The target is a transthyretin/hydroxyisourate hydrolase domain-containing protein from Streptosporangiaceae, or possibly one domain of it. The site combines a short helix with neighboring strands and loops, and the binder is an antibody Fv.

Target sequence: MGIAIQALDGVYGRPAAGVRTRVERMKADRWGDGLQGETDRNGGVLTWRAVEFDAGLYRIVLETDSYFAGLGHYAAYPEVTVVFRIQRPSDTYSLQITLSPYSHSASFSSVE

Starting Fv: VH: QVQLQESGPGLVAPSQSLSITCTVSGFSLTRYVVNWVRQPPGKGLEWLGMILGDGRAYYNSALKSRLSISKDNSKSQVFLKMNSLHTDDTARYYCARMDYPQLDYWGQGTTVTVSS VL: DIVLTQSPASLSASVGETVTITCRASGNEVYFLAWYQQKQGKSPQLLVYYYDDLADGVPSRFSGSGSGTQYSLKINSLQPDDFGSYYCQHFYGFSWTFGGGTKLEIK

Co-folded model of the target and the binder:
Amino acid sequence: MGIAIQALDGVYGRPAAGVRTRVERMKADRWGDGLQGETDRNGGVLTWRAVEFDAGLYRIVLETDSYFAGLGHYAAYPEVTVVFRIQRPSDTYSLQITLSPYSHSASFSSVE
Amino acid sequence: QVQLQESGPGLVAPSQSLSITCTVSGFSLTRYVVNWVRQPPGKGLEWLGMILGDGRAYYNSALKSRLSISKDNSKSQVFLKMNSLHTDDTARYYCARMDYPQLDYWGQGTTVTVSS
Amino acid sequence: DIVLTQSPASLSASVGETVTITCRASGNEVYFLAWYQQKQGKSPQLLVYYYDDLADGVPSRFSGSGSGTQYSLKINSLQPDDFGSYYCQHFYGFSWTFGGGTKLEIK
Repeated sequence: MGIAIQALDGVYGRPAAGVRTRVERMKADRWGDGLQGETDRNGGVLTWRAVEFDAGLYRIVLETDSYFAGLGHYAAYPEVTVVFRIQRPSDTYSLQITLSPYSHSASFSSVE
Repeated sequence: QVQLQESGPGLVAPSQSLSITCTVSGFSLTRYVVNWVRQPPGKGLEWLGMILGDGRAYYNSALKSRLSISKDNSKSQVFLKMNSLHTDDTARYYCARMDYPQLDYWGQGTTVTVSS
Repeated sequence: DIVLTQSPASLSASVGETVTITCRASGNEVYFLAWYQQKQGKSPQLLVYYYDDLADGVPSRFSGSGSGTQYSLKINSLQPDDFGSYYCQHFYGFSWTFGGGTKLEIK
């Protein structure tokens, strides 16, 4: 169960530490209140790994403007959003995302 | 070759304003952040503020009401202004380039003395 | 805001000794810790960044370590050229915070 996130800083090739994040669930055609988080020194959000997420449509939002501005970079993306489905709440879900000022790449996977 | 050089008034009276210019070379102000740091005699380093490549400026919260940072990209100059000076604003004032959250190149600093 | 408390505030040591300078943070939100050396009459110079990476040209007898709220700078085999002041620093939330400094005097 849970979501394992790994955020990497593509400019410096290191974990993207201190990125404010949230995970939200779609309810009644609106994104509902979700879990807040901040990436740690390793680029992860440990508190999300112990949560069982119900089946549904979700998004993870990373507040990249504040992260890159604070590091002295102009960023083209004020935030980065990844939308995904959870089908089996008992599965472990992983998001690996590399963040750069003008690009980002993400992969999403699940394991029983 | 990256260089930063501060130029300031030297001596300023209390209650007046301070203006210091940081002239840079070897890098673009649109691509790098410049920070201002001061050091009172015999004391430690105090961060004053920074100006980003896009012109946004951020300040030490304790001094925010008295500080203004601006720049002229075409002249490769960054400006520090501080209002309502006190004698304890006497310090050496540095500008420094930021690369990743570290200050990799520093100017030699300019001493400003605030005395009546 | 995180406060960085360095200890000791000053110390004296002999050439060839090993010294350790500590930097204690008031909270766990330390994301980008660095160390600077300032020799007498000179501008500060970067020694260590990202907790434990040595800046270019810094001798391997310098090392950074720590996590959470406790960080250290270790200087092995102290040289006469190492005297001066040492500052830890972190960056978070569009602001920089320096420690109060440690003055290293060589006997």

Residues are numbered sequentially along each chain, not by an antibody scheme. Every structure and every judgment of binding here comes from computation rather than measurement.

The starting design is the first incumbent, the best design so far, and each variant is made from the incumbent and compared with it. Initially, both antibody chains meet the target's S66 to G72 stretch, which is mostly helix. The light chain also reaches the charged target residues R14, E38 and R41.

With light-chain Y92I, predicted affinity decreases. This CDR-L3 tyrosine lies against target E38 and hydrogen-bonds to it, which isoleucine's side chain cannot do. The variant has no reliable modelled placement, so the lost bond is only a plausible cause.

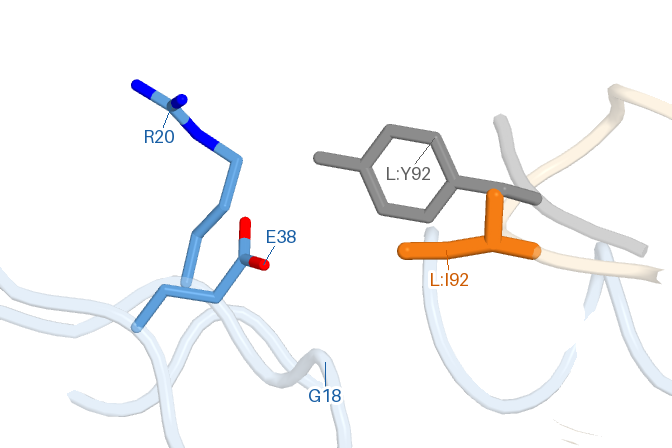
Light-chain Y92I is shown with the old side chain in gray, the new one in orange, and target G18, R20 and E38 in blue. Throughout, dashed lines are the polar contacts of just the one model drawn; the text counts only contacts that most of the models share.

Heavy-chain D99I + light-chain D53Q gives a far lower predicted affinity. D99 only grazes target Y12, whereas D53, in CDR-L2, forms a salt bridge with target R14. Neutral glutamine would forfeit that charge pairing, but the variant cannot be placed with confidence and either edit may contribute.

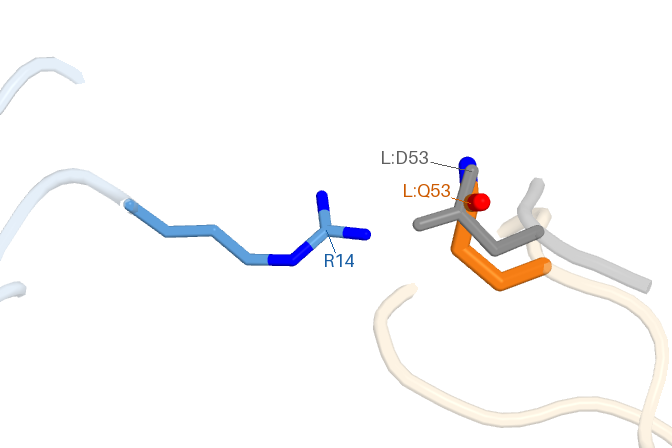
Light-chain D53Q is shown beside target R14.

Light-chain Y31T lowers predicted affinity sharply. From CDR-L1, the tyrosine covers target A17, G18 and E38 and hydrogen-bonds to E38. No dependable pose emerges for the variant. Threonine keeps a hydroxyl, but is probably too short to cover this surface or reach the carboxylate.

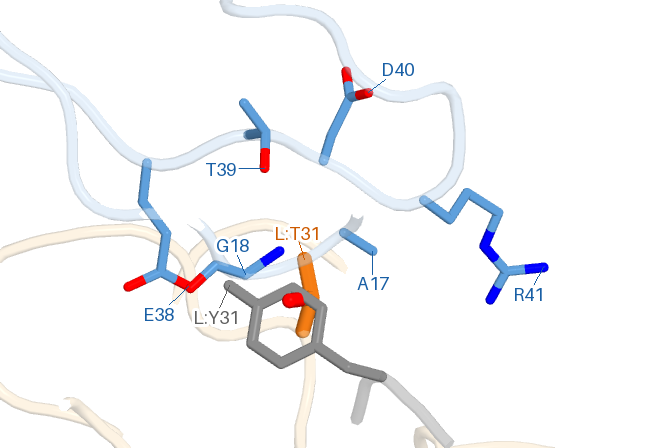
Light-chain Y31T appears with target A17, G18 and E38 to R41.

For light-chain Y51L + F91Y, predicted affinity is lower. In the incumbent, Y51 rests against target R41 and F91 against G70 in the target helix. One edit removes an aromatic partner for arginine and the other adds a hydroxyl near the helix. With the new arrangement uncertain, their effects cannot be separated.

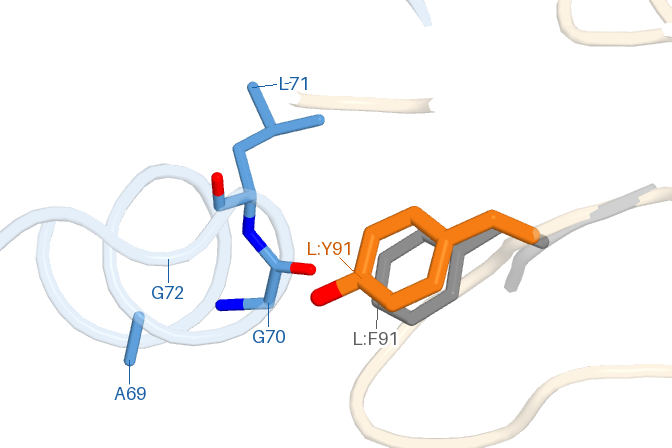
Light-chain F91Y is laid onto the earlier design's pose, beside target A69 to G72.

Predicted affinity decreases with light-chain F32I + F94M. F32 makes only glancing contact with target A17 and Y67, while F94 lies along the helix at S66, A69 and G70. Small helix residues such as alanine and glycine leave room for a flat ring, which flexible methionine may replace poorly. This is conjecture, since two rings are lost and the variant's placement is unresolved.

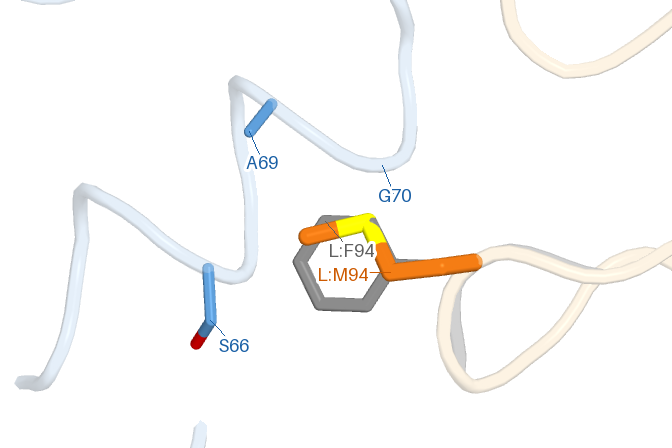
Light-chain F94M is superimposed on the earlier pose, with target S66, A69 and G70.

Heavy-chain M98Q + light-chain F91K gives a far higher predicted affinity. The old side chains, in CDR-H3 and CDR-L3, make nonpolar contacts with target L71 and G70 respectively. Both replacements hydrogen-bond to the backbone of G70. Carbonyls at the end of a helix often lack partners, so these donors probably satisfy a need that nonpolar groups cannot.

The surroundings shift too. Heavy-chain Y100 gains a hydrogen bond to target D9 and packing against D9 and L71, giving up its backbone bond to Y12 and its contact with R14. Heavy-chain P101 leaves target L71. Neither edit can be credited alone, and both pass into the new incumbent.

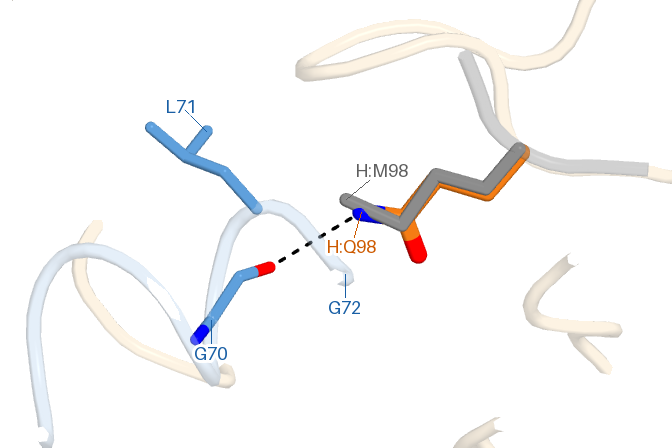
Heavy-chain M98Q is shown with target G70, L71 and G72.

With light-chain Y31I + Y51V, predicted affinity decreases steeply. Y31 now spans target A17, G18, E38 and D40, still bonding to E38, and Y51 lies against target R41. Short, branched side chains offer neither broad faces nor hydroxyls, a likely explanation although the variant yields no trustworthy pose.

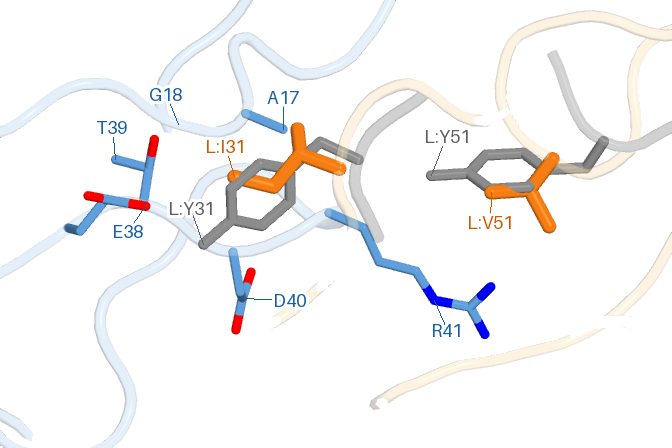
Light-chain Y31I + Y51V appears with target A17, G18 and E38 to R41.

Light-chain F32Y leaves predicted affinity about the same. The phenylalanine contacts target L71, whereas the tyrosine lies against Y12 and A17 and hydrogen-bonds to Y67. The new interactions may merely repay the lost contact and the cost of taking a hydroxyl out of water. The incumbent keeps F32.

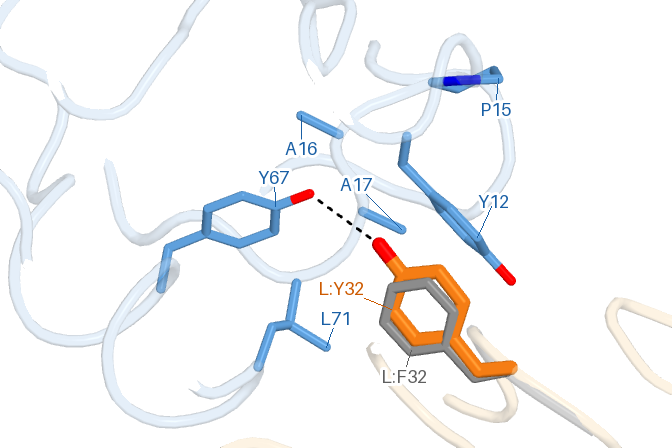
Light-chain F32Y is shown among target Y12, A17, Y67 and L71.

Predicted affinity is far lower for light-chain Y31G + K91E. Glycine removes the ring that covers the target surface around G18 and E38. Glutamate, unlike lysine, cannot donate a hydrogen bond to the carbonyl of target G70. Both losses could matter, but no confident structure is available to show them.

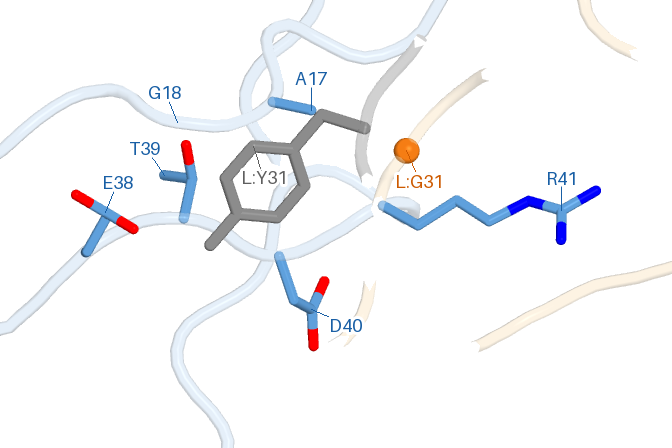
Light-chain Y31G is laid onto the earlier pose, near target A17, G18, E38 and D40.

Light-chain D53W decreases predicted affinity. Tryptophan still contacts target R14, and light-chain Y49 gains contact with target Y12, but the salt bridge is gone. Charge pairing appears to be worth more at this position than added aromatic surface.

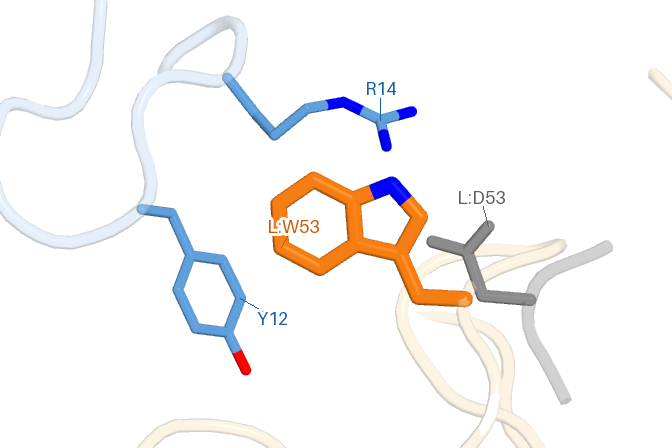
Light-chain D53W is shown with target Y12 and R14.

For light-chain Y31F + Y92F, predicted affinity is lower. F31 keeps the tyrosine's packing partners and F92 lies against target R20 and E38, yet both hydrogen bonds to E38 disappear. This suggests that the hydroxyls contribute beyond the rings. Other shifts complicate the reading: light-chain K91 loses its bond to target G70, for example, while light-chain E29 gains contacts with target D40 and R41.

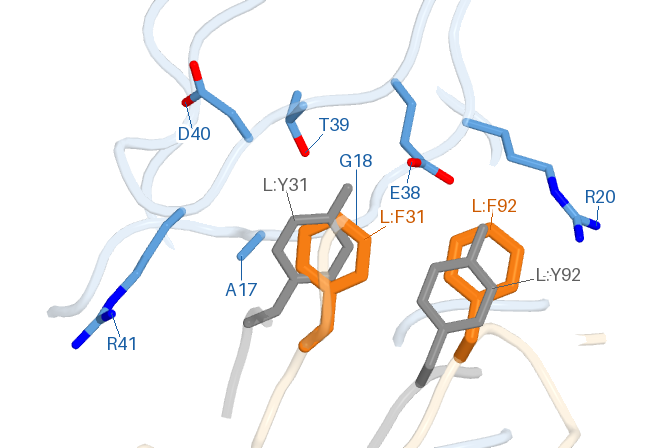
Light-chain Y31F + Y92F appears with target A17, G18, R20, E38 and D40.

Heavy-chain Y100R + light-chain Y31W brings a large decrease in predicted affinity. Y100 hydrogen-bonds to target D9 and nestles among V11, Y12, L71 and H73, a largely nonpolar setting that may suit arginine poorly. Tryptophan at light-chain 31 stays aromatic but adds bulk and lacks the hydroxyl. The variant's pose is uncertain, and neither edit is isolated.

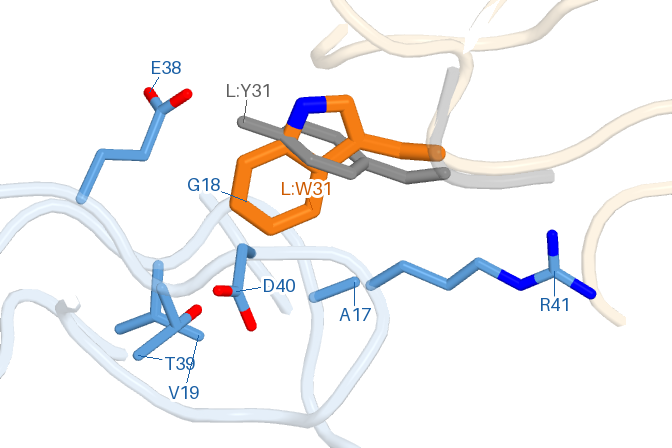
Light-chain Y31W is superimposed on the earlier pose, with target A17 to V19 and E38 to R41.

With light-chain Y50D, predicted affinity is essentially unchanged. The CDR-L2 tyrosine contacts target Y12 and R14, while aspartate gives up Y12 and forms a salt bridge with R14. Elsewhere, the bridge between heavy-chain R56 and target D65 is lost. Gains and losses seem to cancel, and Y50 stays.

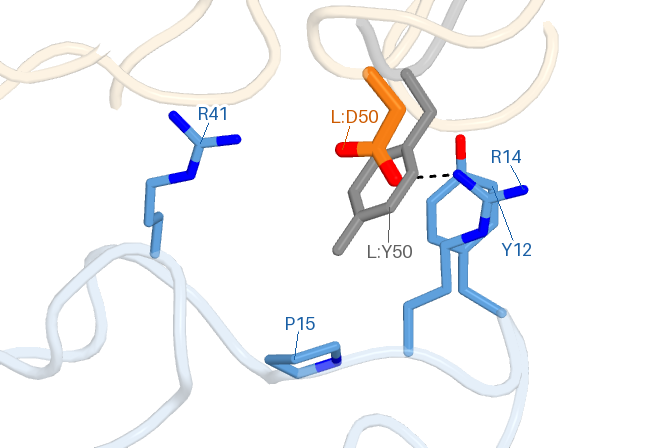
Light-chain Y50D is shown with target Y12, R14, P15 and R41.

Heavy-chain V33A increases predicted affinity. The CDR-H1 valine sits against target G72, which alanine scarcely reaches. However, heavy-chain L52 now contacts G72, and heavy-chain P101 returns to target L71. Target R41 gains a hydrogen bond with light-chain Y51 and loses one with the backbone of light-chain G66. The smaller side chain may let its neighbors settle closer, and this variant becomes the incumbent.

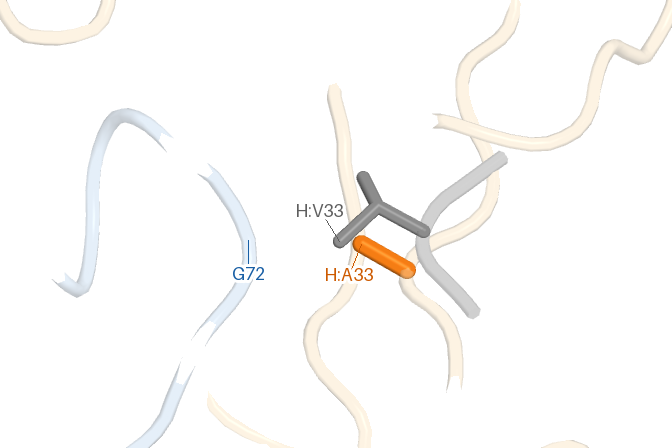
Heavy-chain V33A is shown beside target G72.

Predicted affinity decreases greatly with light-chain F32I + Y51Q. F32 lies against target Y12 and L71, but isoleucine only brushes L71. Y51 both contacts and hydrogen-bonds to target R41, whereas glutamine finds no lasting partner. Heavy-chain Q102 also loses its bond to target Y12. New contacts elsewhere, including a backbone bond from light-chain V30 to R41, apparently do not compensate.

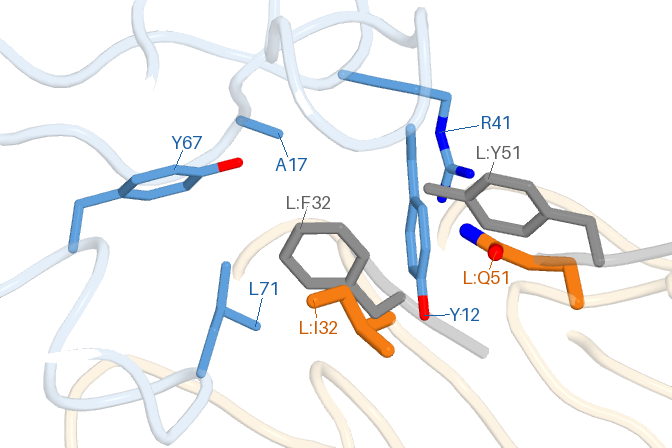
Light-chain F32I + Y51Q appears with target Y12, A17, R41, Y67 and L71.

Light-chain Y50F + Y51N makes predicted affinity much lower. Phenylalanine preserves the contacts with target Y12 and R14, while asparagine lets go of R41, so suspicion falls on Y51N without proof. Target Y12 also loses contact with heavy-chain P101 and Q102 and light-chain F32. A new salt bridge from light-chain E29 to target R41 does not seem to make up the difference.

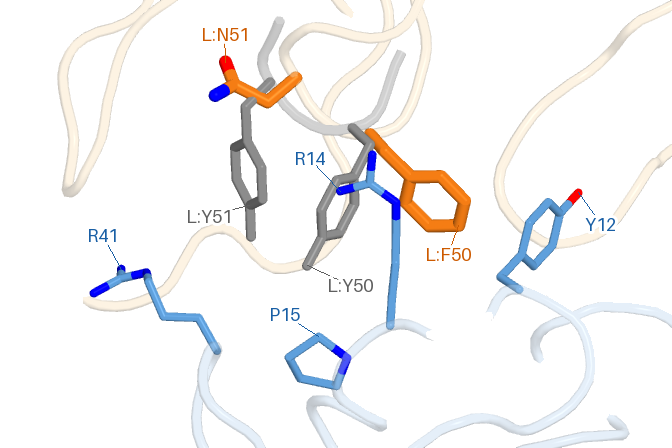
Light-chain Y50F + Y51N is shown with target Y12, R14, P15 and R41.

With heavy-chain A33L + D54S, predicted affinity is lower. Leucine restores direct packing against target G72, and serine loses the faint contact of D54 with target Y74. Meanwhile heavy-chain L52, R56 and Q98 lose their interactions with target G72, D65 and the L71 backbone, respectively. Bulk at position 33 may again hold its neighbors away, though D54S could share the blame.

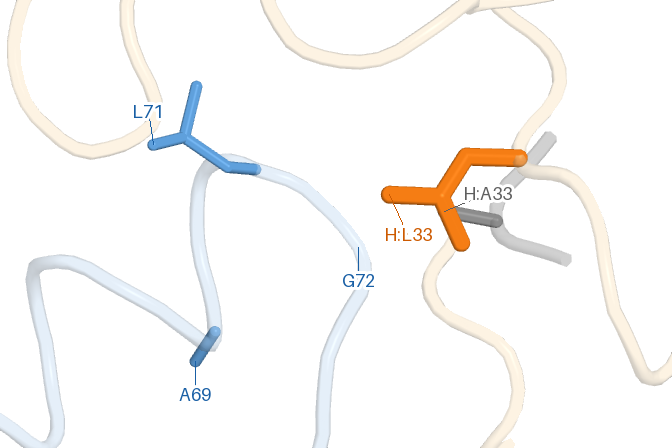
Heavy-chain A33L is shown with target A69, L71 and G72.

The best design overall carries heavy-chain V33A + heavy-chain M98Q + light-chain F91K. Its predicted affinity is far higher than that of the start, and its interface is modelled with moderate confidence.

Final Fv: VH: QVQLQESGPGLVAPSQSLSITCTVSGFSLTRYAVNWVRQPPGKGLEWLGMILGDGRAYYNSALKSRLSISKDNSKSQVFLKMNSLHTDDTARYYCARQDYPQLDYWGQGTTVTVSS VL: DIVLTQSPASLSASVGETVTITCRASGNEVYFLAWYQQKQGKSPQLLVYYYDDLADGVPSRFSGSGSGTQYSLKINSLQPDDFGSYYCQHKYGFSWTFGGGTKLEIK

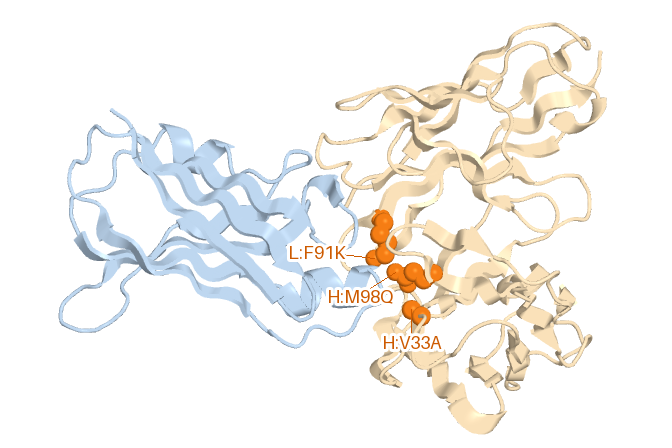
The final complex has the target in pale blue, the binder in pale orange, and side chains that differ from the start as orange spheres.

The predictions favor a binder that offers hydrogen-bond donors to the backbone at the end of the target helix. Heavy-chain Q98 and light-chain K91, introduced together, reach G70, and Q98 also reaches L71. Nearby, a small residue at heavy-chain 33 is preferred opposite target G72.

Aromatic side chains carry much of the remaining modelled interface. Light-chain Y31 and Y92 present rings and hydroxyls to target E38, and each has support from a single edit. Evidence from paired edits, which is less direct, favors light-chain Y51 at target R41, heavy-chain Y100 at target D9 and its nonpolar neighbors, and light-chain F94 along the helix. Light-chain 32 accepts phenylalanine or tyrosine. Target R14 is best served by keeping aspartate at light-chain 53, while a second aspartate at light-chain 50 adds no clear benefit.

The predictions argue against shrinking the light-chain tyrosines at 31, 51 and 92, stripping the hydroxyls that face target E38, removing the charge at light-chain 53, and adding bulk at heavy-chain 33.